The site on acyl carrier protein posed a problem of charge: a binder had to cover a largely helical surface crowded with carboxylates, which are costly to take out of water without polar partners. The target's Asp12, Asp16, Asp21, Asp38, Asp41 and Glu44 shared this surface with the nonpolar Ile40, Val43 and Leu47. All structures and outcomes described here were computed, and none came from an experiment.

Target sequence: MTKEEVFNKIADMVADQFSIDRDTIKGDLNFQNDLDADSIDFVEFVLSLESTFGTDISDEDAENIKTIDEAVDYVMSNADNK

Starting antibody Fv: VH: DVQLQESGPGLVKPSQSLSLTCSVTGYSISSGHRWNWIRQFPGNKLEWMGYIASSGSTDYNPSLKNRVSITRDTSKNQFFLKLNSVTAEDTARYYCTRGPSRFDYWGQGTLVTVSA VL: DIVMTQSQKFMSTSVGDRVSITCKASQNIKILLAWYQQKPGQSPKLLIYSISRRATGVPDRFTGSGSGTDFTLTINNMKSEDLADYFCQQYLGLLRTFGAGTKLELK

A model of the two together, with the target as the first chain:
Amino acid sequence: MTKEEVFNKIADMVADQFSIDRDTIKGDLNFQNDLDADSIDFVEFVLSLESTFGTDISDEDAENIKTIDEAVDYVMSNADNK
Amino acid sequence: DVQLQESGPGLVKPSQSLSLTCSVTGYSISSGHRWNWIRQFPGNKLEWMGYIASSGSTDYNPSLKNRVSITRDTSKNQFFLKLNSVTAEDTARYYCTRGPSRFDYWGQGTLVTVSA
Amino acid sequence: DIVMTQSQKFMSTSVGDRVSITCKASQNIKILLAWYQQKPGQSPKLLIYSISRRATGVPDRFTGSGSGTDFTLTINNMKSEDLADYFCQQYLGLLRTFGAGTKLELK
């Protein structure tokens, strides 16, 4: 998958899960600052990423994923290893 | 406020196709979320049938194989269920719902009976 | 497929009681569990998600608990309007699946 394809898929998931307009989503969207979401909402999202891309995300890696671009970078690095 | 309303024929003959419409008000089906069909059988069992996402992407319950399709008309803010080759086992109350994972808005449901 | 099991089809109760409804998942579903209430003649209504989070407008007498594979919905101080069917649902798997439901009835 290309970086653009991964971005679009993650952005679709954010729109689906957090009830925001897909057209407003940019790569610098911060999961904690730009969404009205608590820690449990973020855990649900991380679990959705694991299921969608077939990868495990450690608690430490999840803490370092703060924006959509960072989530894309994580998936691109781990998709290449599989 | 978001509202969903099912409509369509209540009686369908075996081997024919079931077609239903969900009309949505208060939220654009192209702006976010997933738009689902869920049915409830006699005896209360619930079965997720599939969704169409705000992007137009679809996904279906594997047990329905190639019998199910979900489409939409974004200009009318409607999405549709088609279920082919129905049998008496497809008799159920059909709901349209909103949600990617857990379902926060439901229509009233429409009863579809499959009978000769 | 992830199978959701509600072992009790019916439960008899009285107004004022504490009632606990159980649900088991066939595998670890982490926190991705919801509960629905369905009153007679109505559509299901989202009650609880993420095991224990109440949906908007749900009274605090409804609580959810559990972890992994074993989950409980508890109704404190049962009211007559709480007589309904209750369903659990998992949303870890891409195929969303529901328990068969538990019906609360008056003694």

Numbering runs sequentially along each chain. Binder residues are marked HC (heavy chain) or LC (light chain), and unmarked residues belong to the target. Initially, the HC loops lay mainly against Asp16, Ser19 and Arg22, while HC Arg102 and the LC loops surrounded Glu44 and its nonpolar neighbors. Each step was compared with the parent sequence, the best design up to that point.

With HC Pro100 to Gln installed in CDR-H3, the Fv was predicted to be an inferior binder. The proline had rested against Asp16, whereas the variant could not be placed reliably on the target. Losing the ring may have loosened the loop in this background, but no contacts were available to confirm that.

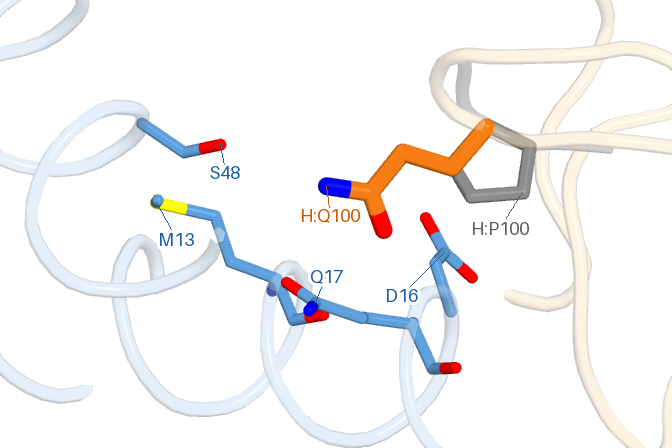
HC Pro100 to Gln near Met13, Asp16, Gln17 and Ser48, with the old side chain gray, the new one orange and target residues blue. Here and below, any dashes link polar atoms that lie close in one sampled model; the discussion ignores those that don't recur across predictions.

For LC Leu32 to Ser with LC Leu92 to Asn, predicted binding was much looser. LC Leu32 in CDR-L1 had lain against Glu44 and Leu47, and LC Leu92 in CDR-L3 had grazed Ser51. No dependable binding mode remained. Both mutations exchanged hydrocarbon for a polar group, and the loss of cover over Leu47 was a plausible cause.

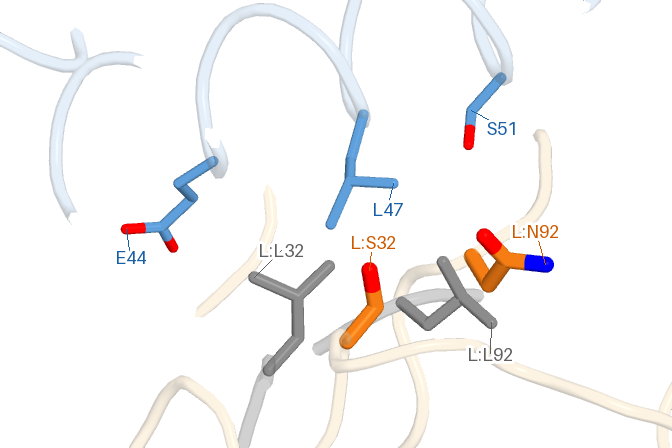
LC Leu32 to Ser and LC Leu92 to Asn, with Glu44, Leu47 and Ser51.

Given HC Ser55 to Thr and LC Ile31 to Trp, expected binding was sharply diminished. HC Ser55 in CDR-H2 had only brushed Asp12, while LC Ile31 in CDR-L1 had contacted Val43. The variant's position was uncertain. The large indole may have fitted poorly against the helix, although the threonine could not be excluded as a cause.

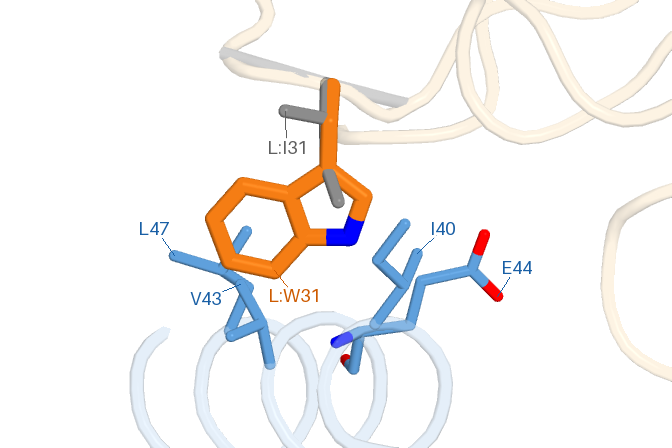
LC Ile31 to Trp, overlaid on the earlier design's pose, with Ile40, Val43, Glu44 and Leu47.

The next step modeled HC Tyr27 to Arg and HC Gly32 to Ala, both in CDR-H1, and these appeared to enhance binding. The tyrosine had skimmed Ser19 and Asp21; the arginine hydrogen-bonded to the Ser19 backbone and formed a salt bridge with Asp21, a natural match for an acidic loop. The alanine stayed in marginal contact with Ala15 and Ile20 but may have stiffened CDR-H1. Their contributions were not separated, and both entered the parent sequence.

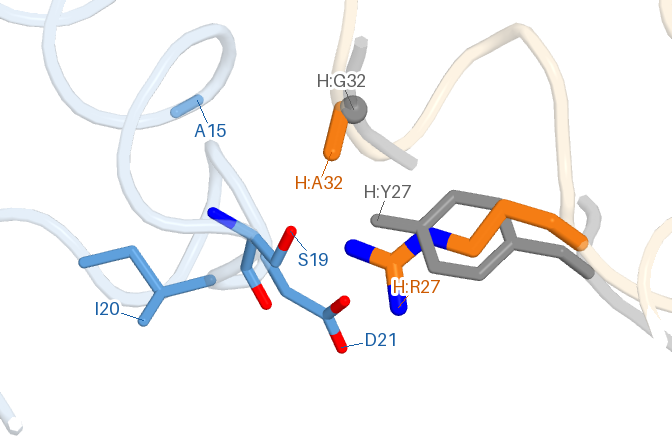
HC Tyr27 to Arg and HC Gly32 to Ala, with Ala15, Ser19, Ile20 and Asp21.

With HC Ser55 to Asn and HC Ser57 to Arg in CDR-H2, the predicted binder was far inferior. In the new parent sequence, HC Ser55 hydrogen-bonded to Asp12 and HC Ser57 lay at the edge of that residue. The variant found no well-defined position. Added positive charge near an aspartate was apparently insufficient, perhaps because the serine's bond was disturbed or Lys9 repelled the arginine.

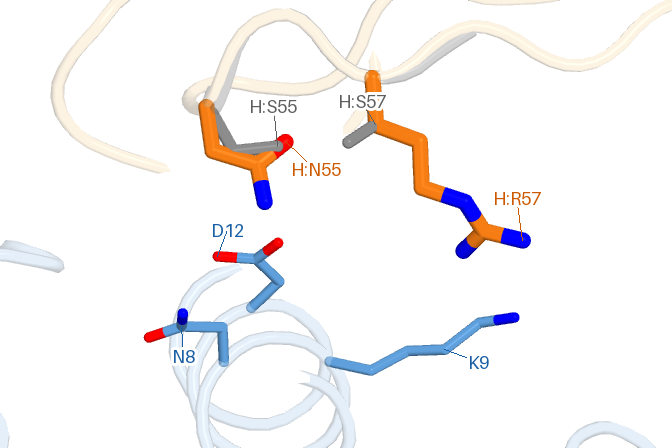
HC Ser55 to Asn and HC Ser57 to Arg, overlaid on the earlier design's pose, with Asn8, Lys9 and Asp12.

For HC Arg27 to Tyr with LC Leu92 to Phe, predicted binding was about as tight as before. The reversion gave up the bonds to Ser19 and Asp21. The phenylalanine kept the leucine's backbone hydrogen bond to Ser51, and HC Pro100 gained contact with Gln17. Either the salt bridge mattered less than it seemed or other changes offset its loss. The parent sequence was retained.

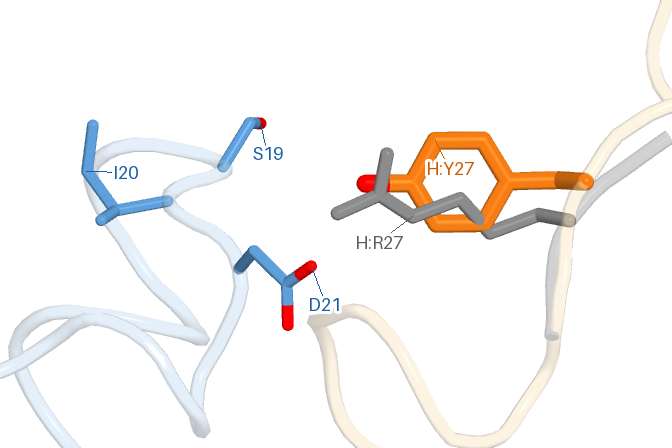
HC Arg27 to Tyr, with Ser19, Ile20 and Asp21.

Given LC Ile31 to Phe and LC Leu95 to Pro, expected binding fell steeply. LC Ile31 had lain against Val43 and Leu47, while LC Leu95 had no persistent target contact. The complex was no longer predicted with confidence. Proline may have distorted CDR-L3, or the aromatic ring may have needed a rearrangement that this variant could not make.

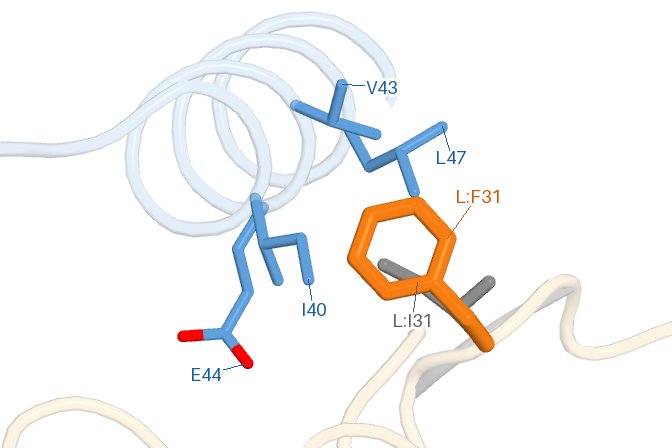
LC Ile31 to Phe, overlaid on the earlier design's pose, with Ile40, Val43, Glu44 and Leu47.

Modeling HC Arg34 to His with HC Ser54 to Tyr indicated severely impaired binding. HC Arg34, at the end of CDR-H1, had lain against Asp16 and formed a salt bridge with it; HC Ser54 in CDR-H2 had lightly touched Asp16 and Arg22. No reliable placement emerged. The mutations removed a charge and put rings close to the target helix, where they may have been hard to accommodate.

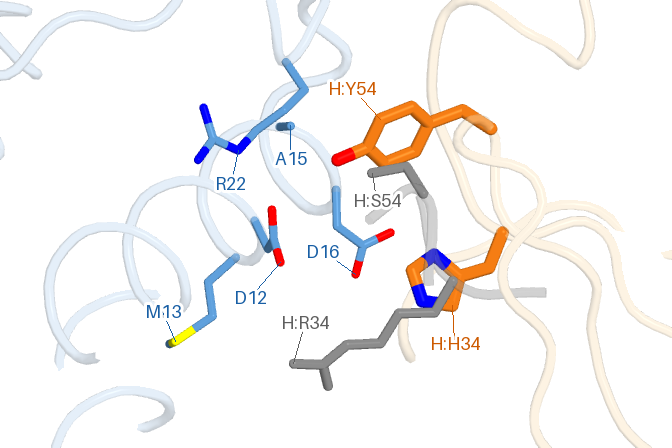
HC Arg34 to His and HC Ser54 to Tyr, with Asp12, Met13, Ala15, Asp16 and Arg22.

With LC Lys30 to Arg and LC Tyr91 to Arg installed, the Fv was predicted to be a much poorer binder. LC Lys30 had contacted Leu47 and paired with Glu50, and LC Tyr91 in CDR-L3 had both leaned on and hydrogen-bonded to Glu44. The variant lacked a trustworthy pose. The tyrosine replacement was the more drastic change, since it removed a rigid donor and added a cation where HC Arg102 already supplied one.

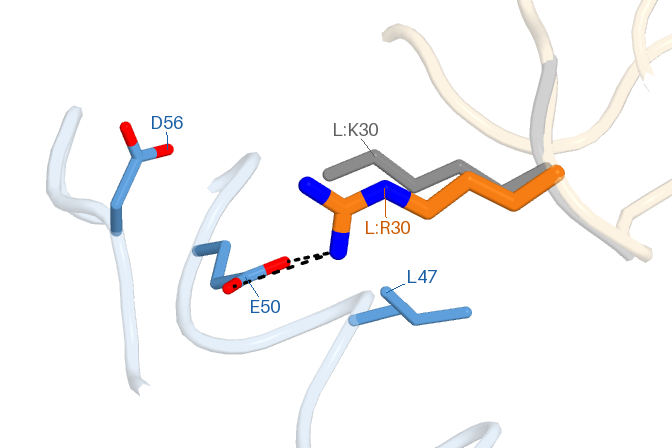
LC Lys30 to Arg, with Leu47, Glu50 and Asp56.

For HC Arg34 to Ala with HC Ser54 to Ala, predicted binding was tighter. The salt bridge to Asp16 gave way to a backbone hydrogen bond between HC Ala34 and that residue, while HC Ala54 just reached Arg22. HC Ser31 gained a hydrogen bond to Asp21, and HC His33 lost one to Ser19. Set beside the histidine and tyrosine variant, this suggested that small side chains here mattered more than the charge pair. Both alanines were carried forward.

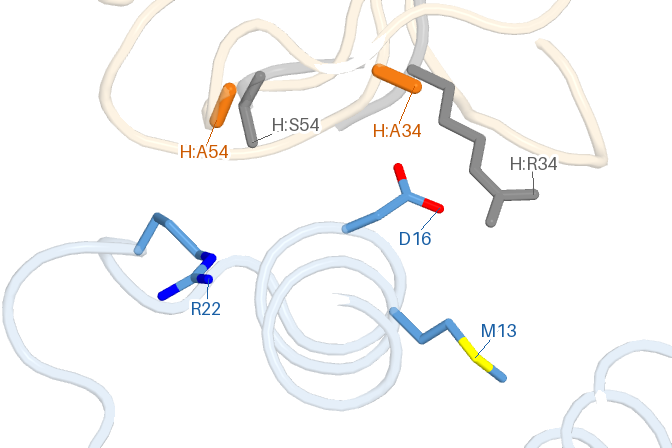
HC Arg34 to Ala and HC Ser54 to Ala, with Met13, Asp16 and Arg22.

Given HC Ser31 to Arg and LC Ser50 to Tyr, expected binding was greatly diminished. HC Ser31 had hydrogen-bonded to Asp21 and, backbone to backbone, to Arg22; LC Ser50 in CDR-L2 had hydrogen-bonded to Glu44. The variant could not be positioned with confidence. Either bulky replacement might have crowded a short polar contact, and the arginine also brought like charge toward Arg22.

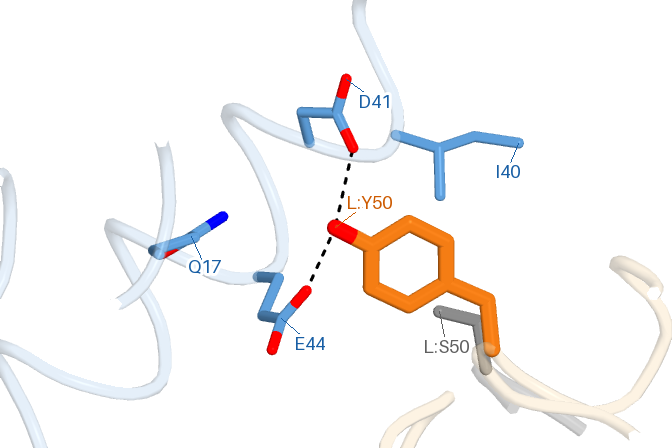
LC Ser50 to Tyr, with Gln17, Ile40, Asp41 and Glu44.

Modeled alone, HC Arg102 to Lys in CDR-H3 appeared to leave binding essentially unaffected. Lysine preserved the salt bridge to Glu44, suggesting that either cation could serve. HC Arg27 lost its salt bridge to Asp21 without evident cost. The parent sequence kept HC Arg102.

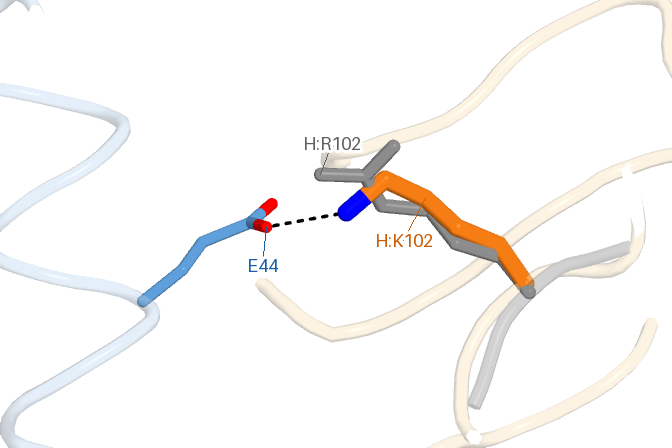
HC Arg102 to Lys, with Glu44.

With LC Ser50 to Lys and LC Tyr91 to His installed, the predicted binder was markedly inferior. Both original hydroxyls had hydrogen-bonded to Glu44, and the variant had no convincing binding mode. Although lysine and histidine can also donate hydrogen bonds, their different reach probably disrupted the arrangement around this carboxylate.

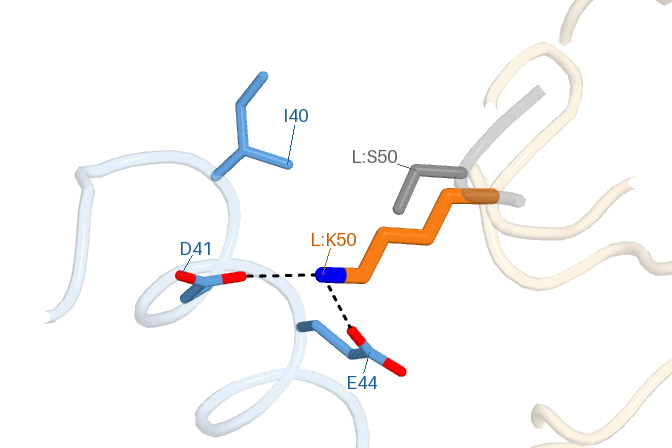
LC Ser50 to Lys, with Ile40, Asp41 and Glu44.

For HC Pro100 to Gln, now in the current parent sequence, predicted binding was much tighter. Glutamine kept the contact with Asp16 and added a backbone hydrogen bond to it, consistent with gaining the amide NH that proline lacks. CDR-H2 also engaged more closely: HC Ala53 met Asp12, HC Ala54 met Arg22, and HC Ser55 gained a backbone hydrogen bond to Asp12, although HC Ala32 lost contact with Ser19. The same mutation had been unfavorable in the first step, so its value depended on the intervening changes, plausibly the removal of HC Arg34 from beside Asp16. It joined the parent sequence.

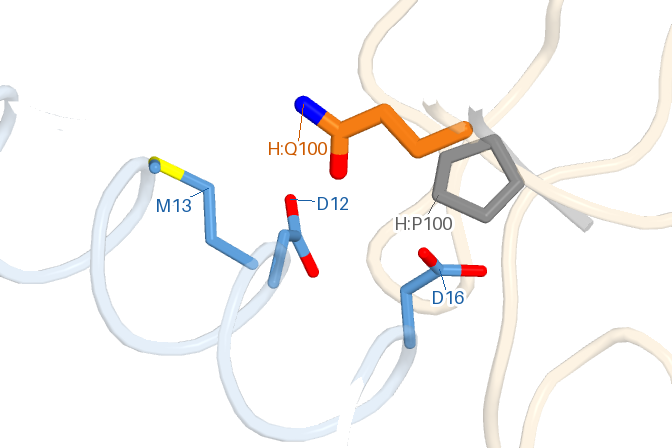
HC Pro100 to Gln, with Asp12, Met13 and Asp16.

Given LC Leu32 to Tyr, expected binding dropped substantially. The tyrosine still contacted Leu47 and hydrogen-bonded to the Ser48 backbone, and LC Lys30 gained a salt bridge to Glu50. However, neither the new residue nor LC Tyr91 lay against Glu44 any longer, and HC Tyr51 lost its hydrogen bond to Lys9. The larger ring appeared to disturb a close fit that the new polar contacts could not replace.

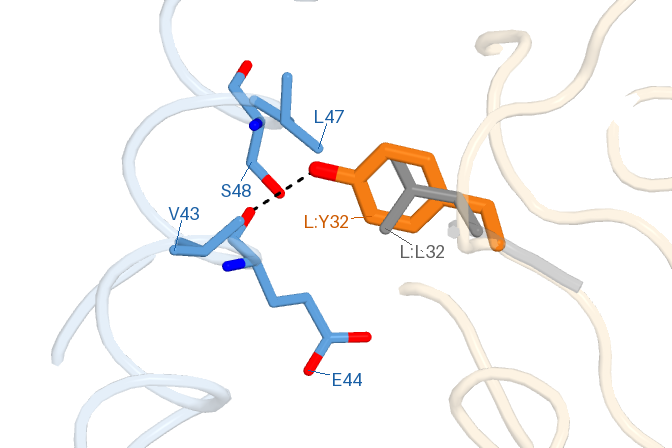
LC Leu32 to Tyr, with Val43, Glu44, Leu47 and Ser48.

Modeling HC Ser57 to Asp with LC Ile31 to Phe indicated little change in binding. Where isoleucine had contacted Glu44, phenylalanine spread across Ile40, Val43, Glu44 and Leu47, and LC Leu94 reached Ser51. Against this, the aspartate placed like charge near Asp12, and hydrogen bonds were lost from HC Tyr51 to Lys9 and from LC Ser50 and LC Tyr91 to Glu44. Gains and losses may have canceled, and neither mutation was kept. Phenylalanine was thus tolerated here, suggesting that its earlier setback involved LC Pro95 or the older background.

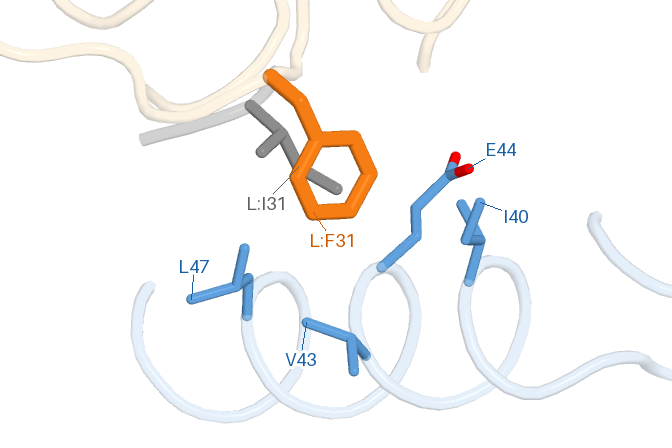
LC Ile31 to Phe, with Ile40, Val43, Glu44 and Leu47.

With HC Ser55 to Glu and LC Leu32 to Met installed, the Fv was predicted to be an inferior binder. Methionine preserved the contacts with Glu44 and Leu47, but glutamate replaced the serine's hydrogen bonds to Asp12 with close contact between like charges. HC Ala34, HC Tyr51 and HC Ala53 lost their contacts with Asp16, Lys9 and Asp12, respectively, while HC His33 gained contacts with Asp16 and LC Ile31 with Val43. The glutamate was the likelier cause, though it was not tested alone.

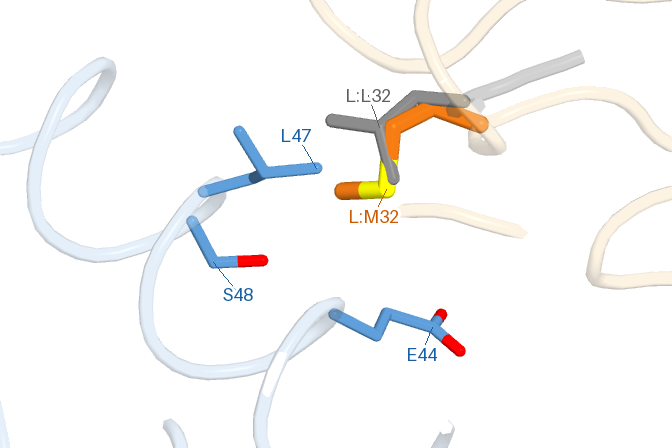
LC Leu32 to Met, with Glu44, Leu47 and Ser48.

The best design came from the fourteenth step and combined HC Tyr27 to Arg, HC Gly32 to Ala, HC Arg34 to Ala, HC Ser54 to Ala and HC Pro100 to Gln with an unchanged LC. It had a confidently modeled interface and was predicted to bind far better than the starting Fv.

Final sequence: VH: DVQLQESGPGLVKPSQSLSLTCSVTGRSISSAHAWNWIRQFPGNKLEWMGYIAASGSTDYNPSLKNRVSITRDTSKNQFFLKLNSVTAEDTARYYCTRGQSRFDYWGQGTLVTVSA VL: DIVMTQSQKFMSTSVGDRVSITCKASQNIKILLAWYQQKPGQSPKLLIYSISRRATGVPDRFTGSGSGTDFTLTINNMKSEDLADYFCQQYLGLLRTFGAGTKLELK

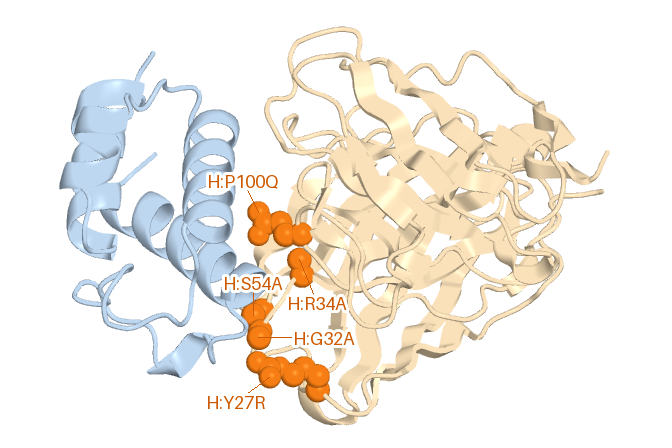
The whole final complex, with the target pale blue, the binder pale orange and side chains that differ from the start as orange spheres.

Overall, the predictions favored well-placed hydrogen bonds to this target's carboxylates over added positive charge. Around Asp12 and Asp16, they favored small residues at HC Ala34 and HC Ala54, a hydroxyl at HC Ser55 and, in that setting, HC Gln100, with backbone groups doing much of the bonding. Glu44 was best served by the hydroxyls of LC Ser50 and LC Tyr91 together with arginine or lysine at HC position 102, and Leu47 by an aliphatic side chain such as LC Leu32. At the rim, HC Ser31 held the Arg22 backbone, LC Arg53 paired with Asp38 and Asp41, and HC Arg27 made a seemingly dispensable salt bridge to Asp21. The clearest change to avoid was tyrosine at LC position 32. On the weaker evidence of paired mutations, the predictions also disfavored serine there, bulky replacements for the interface serines, loss of LC Tyr91 and an acid at HC position 55.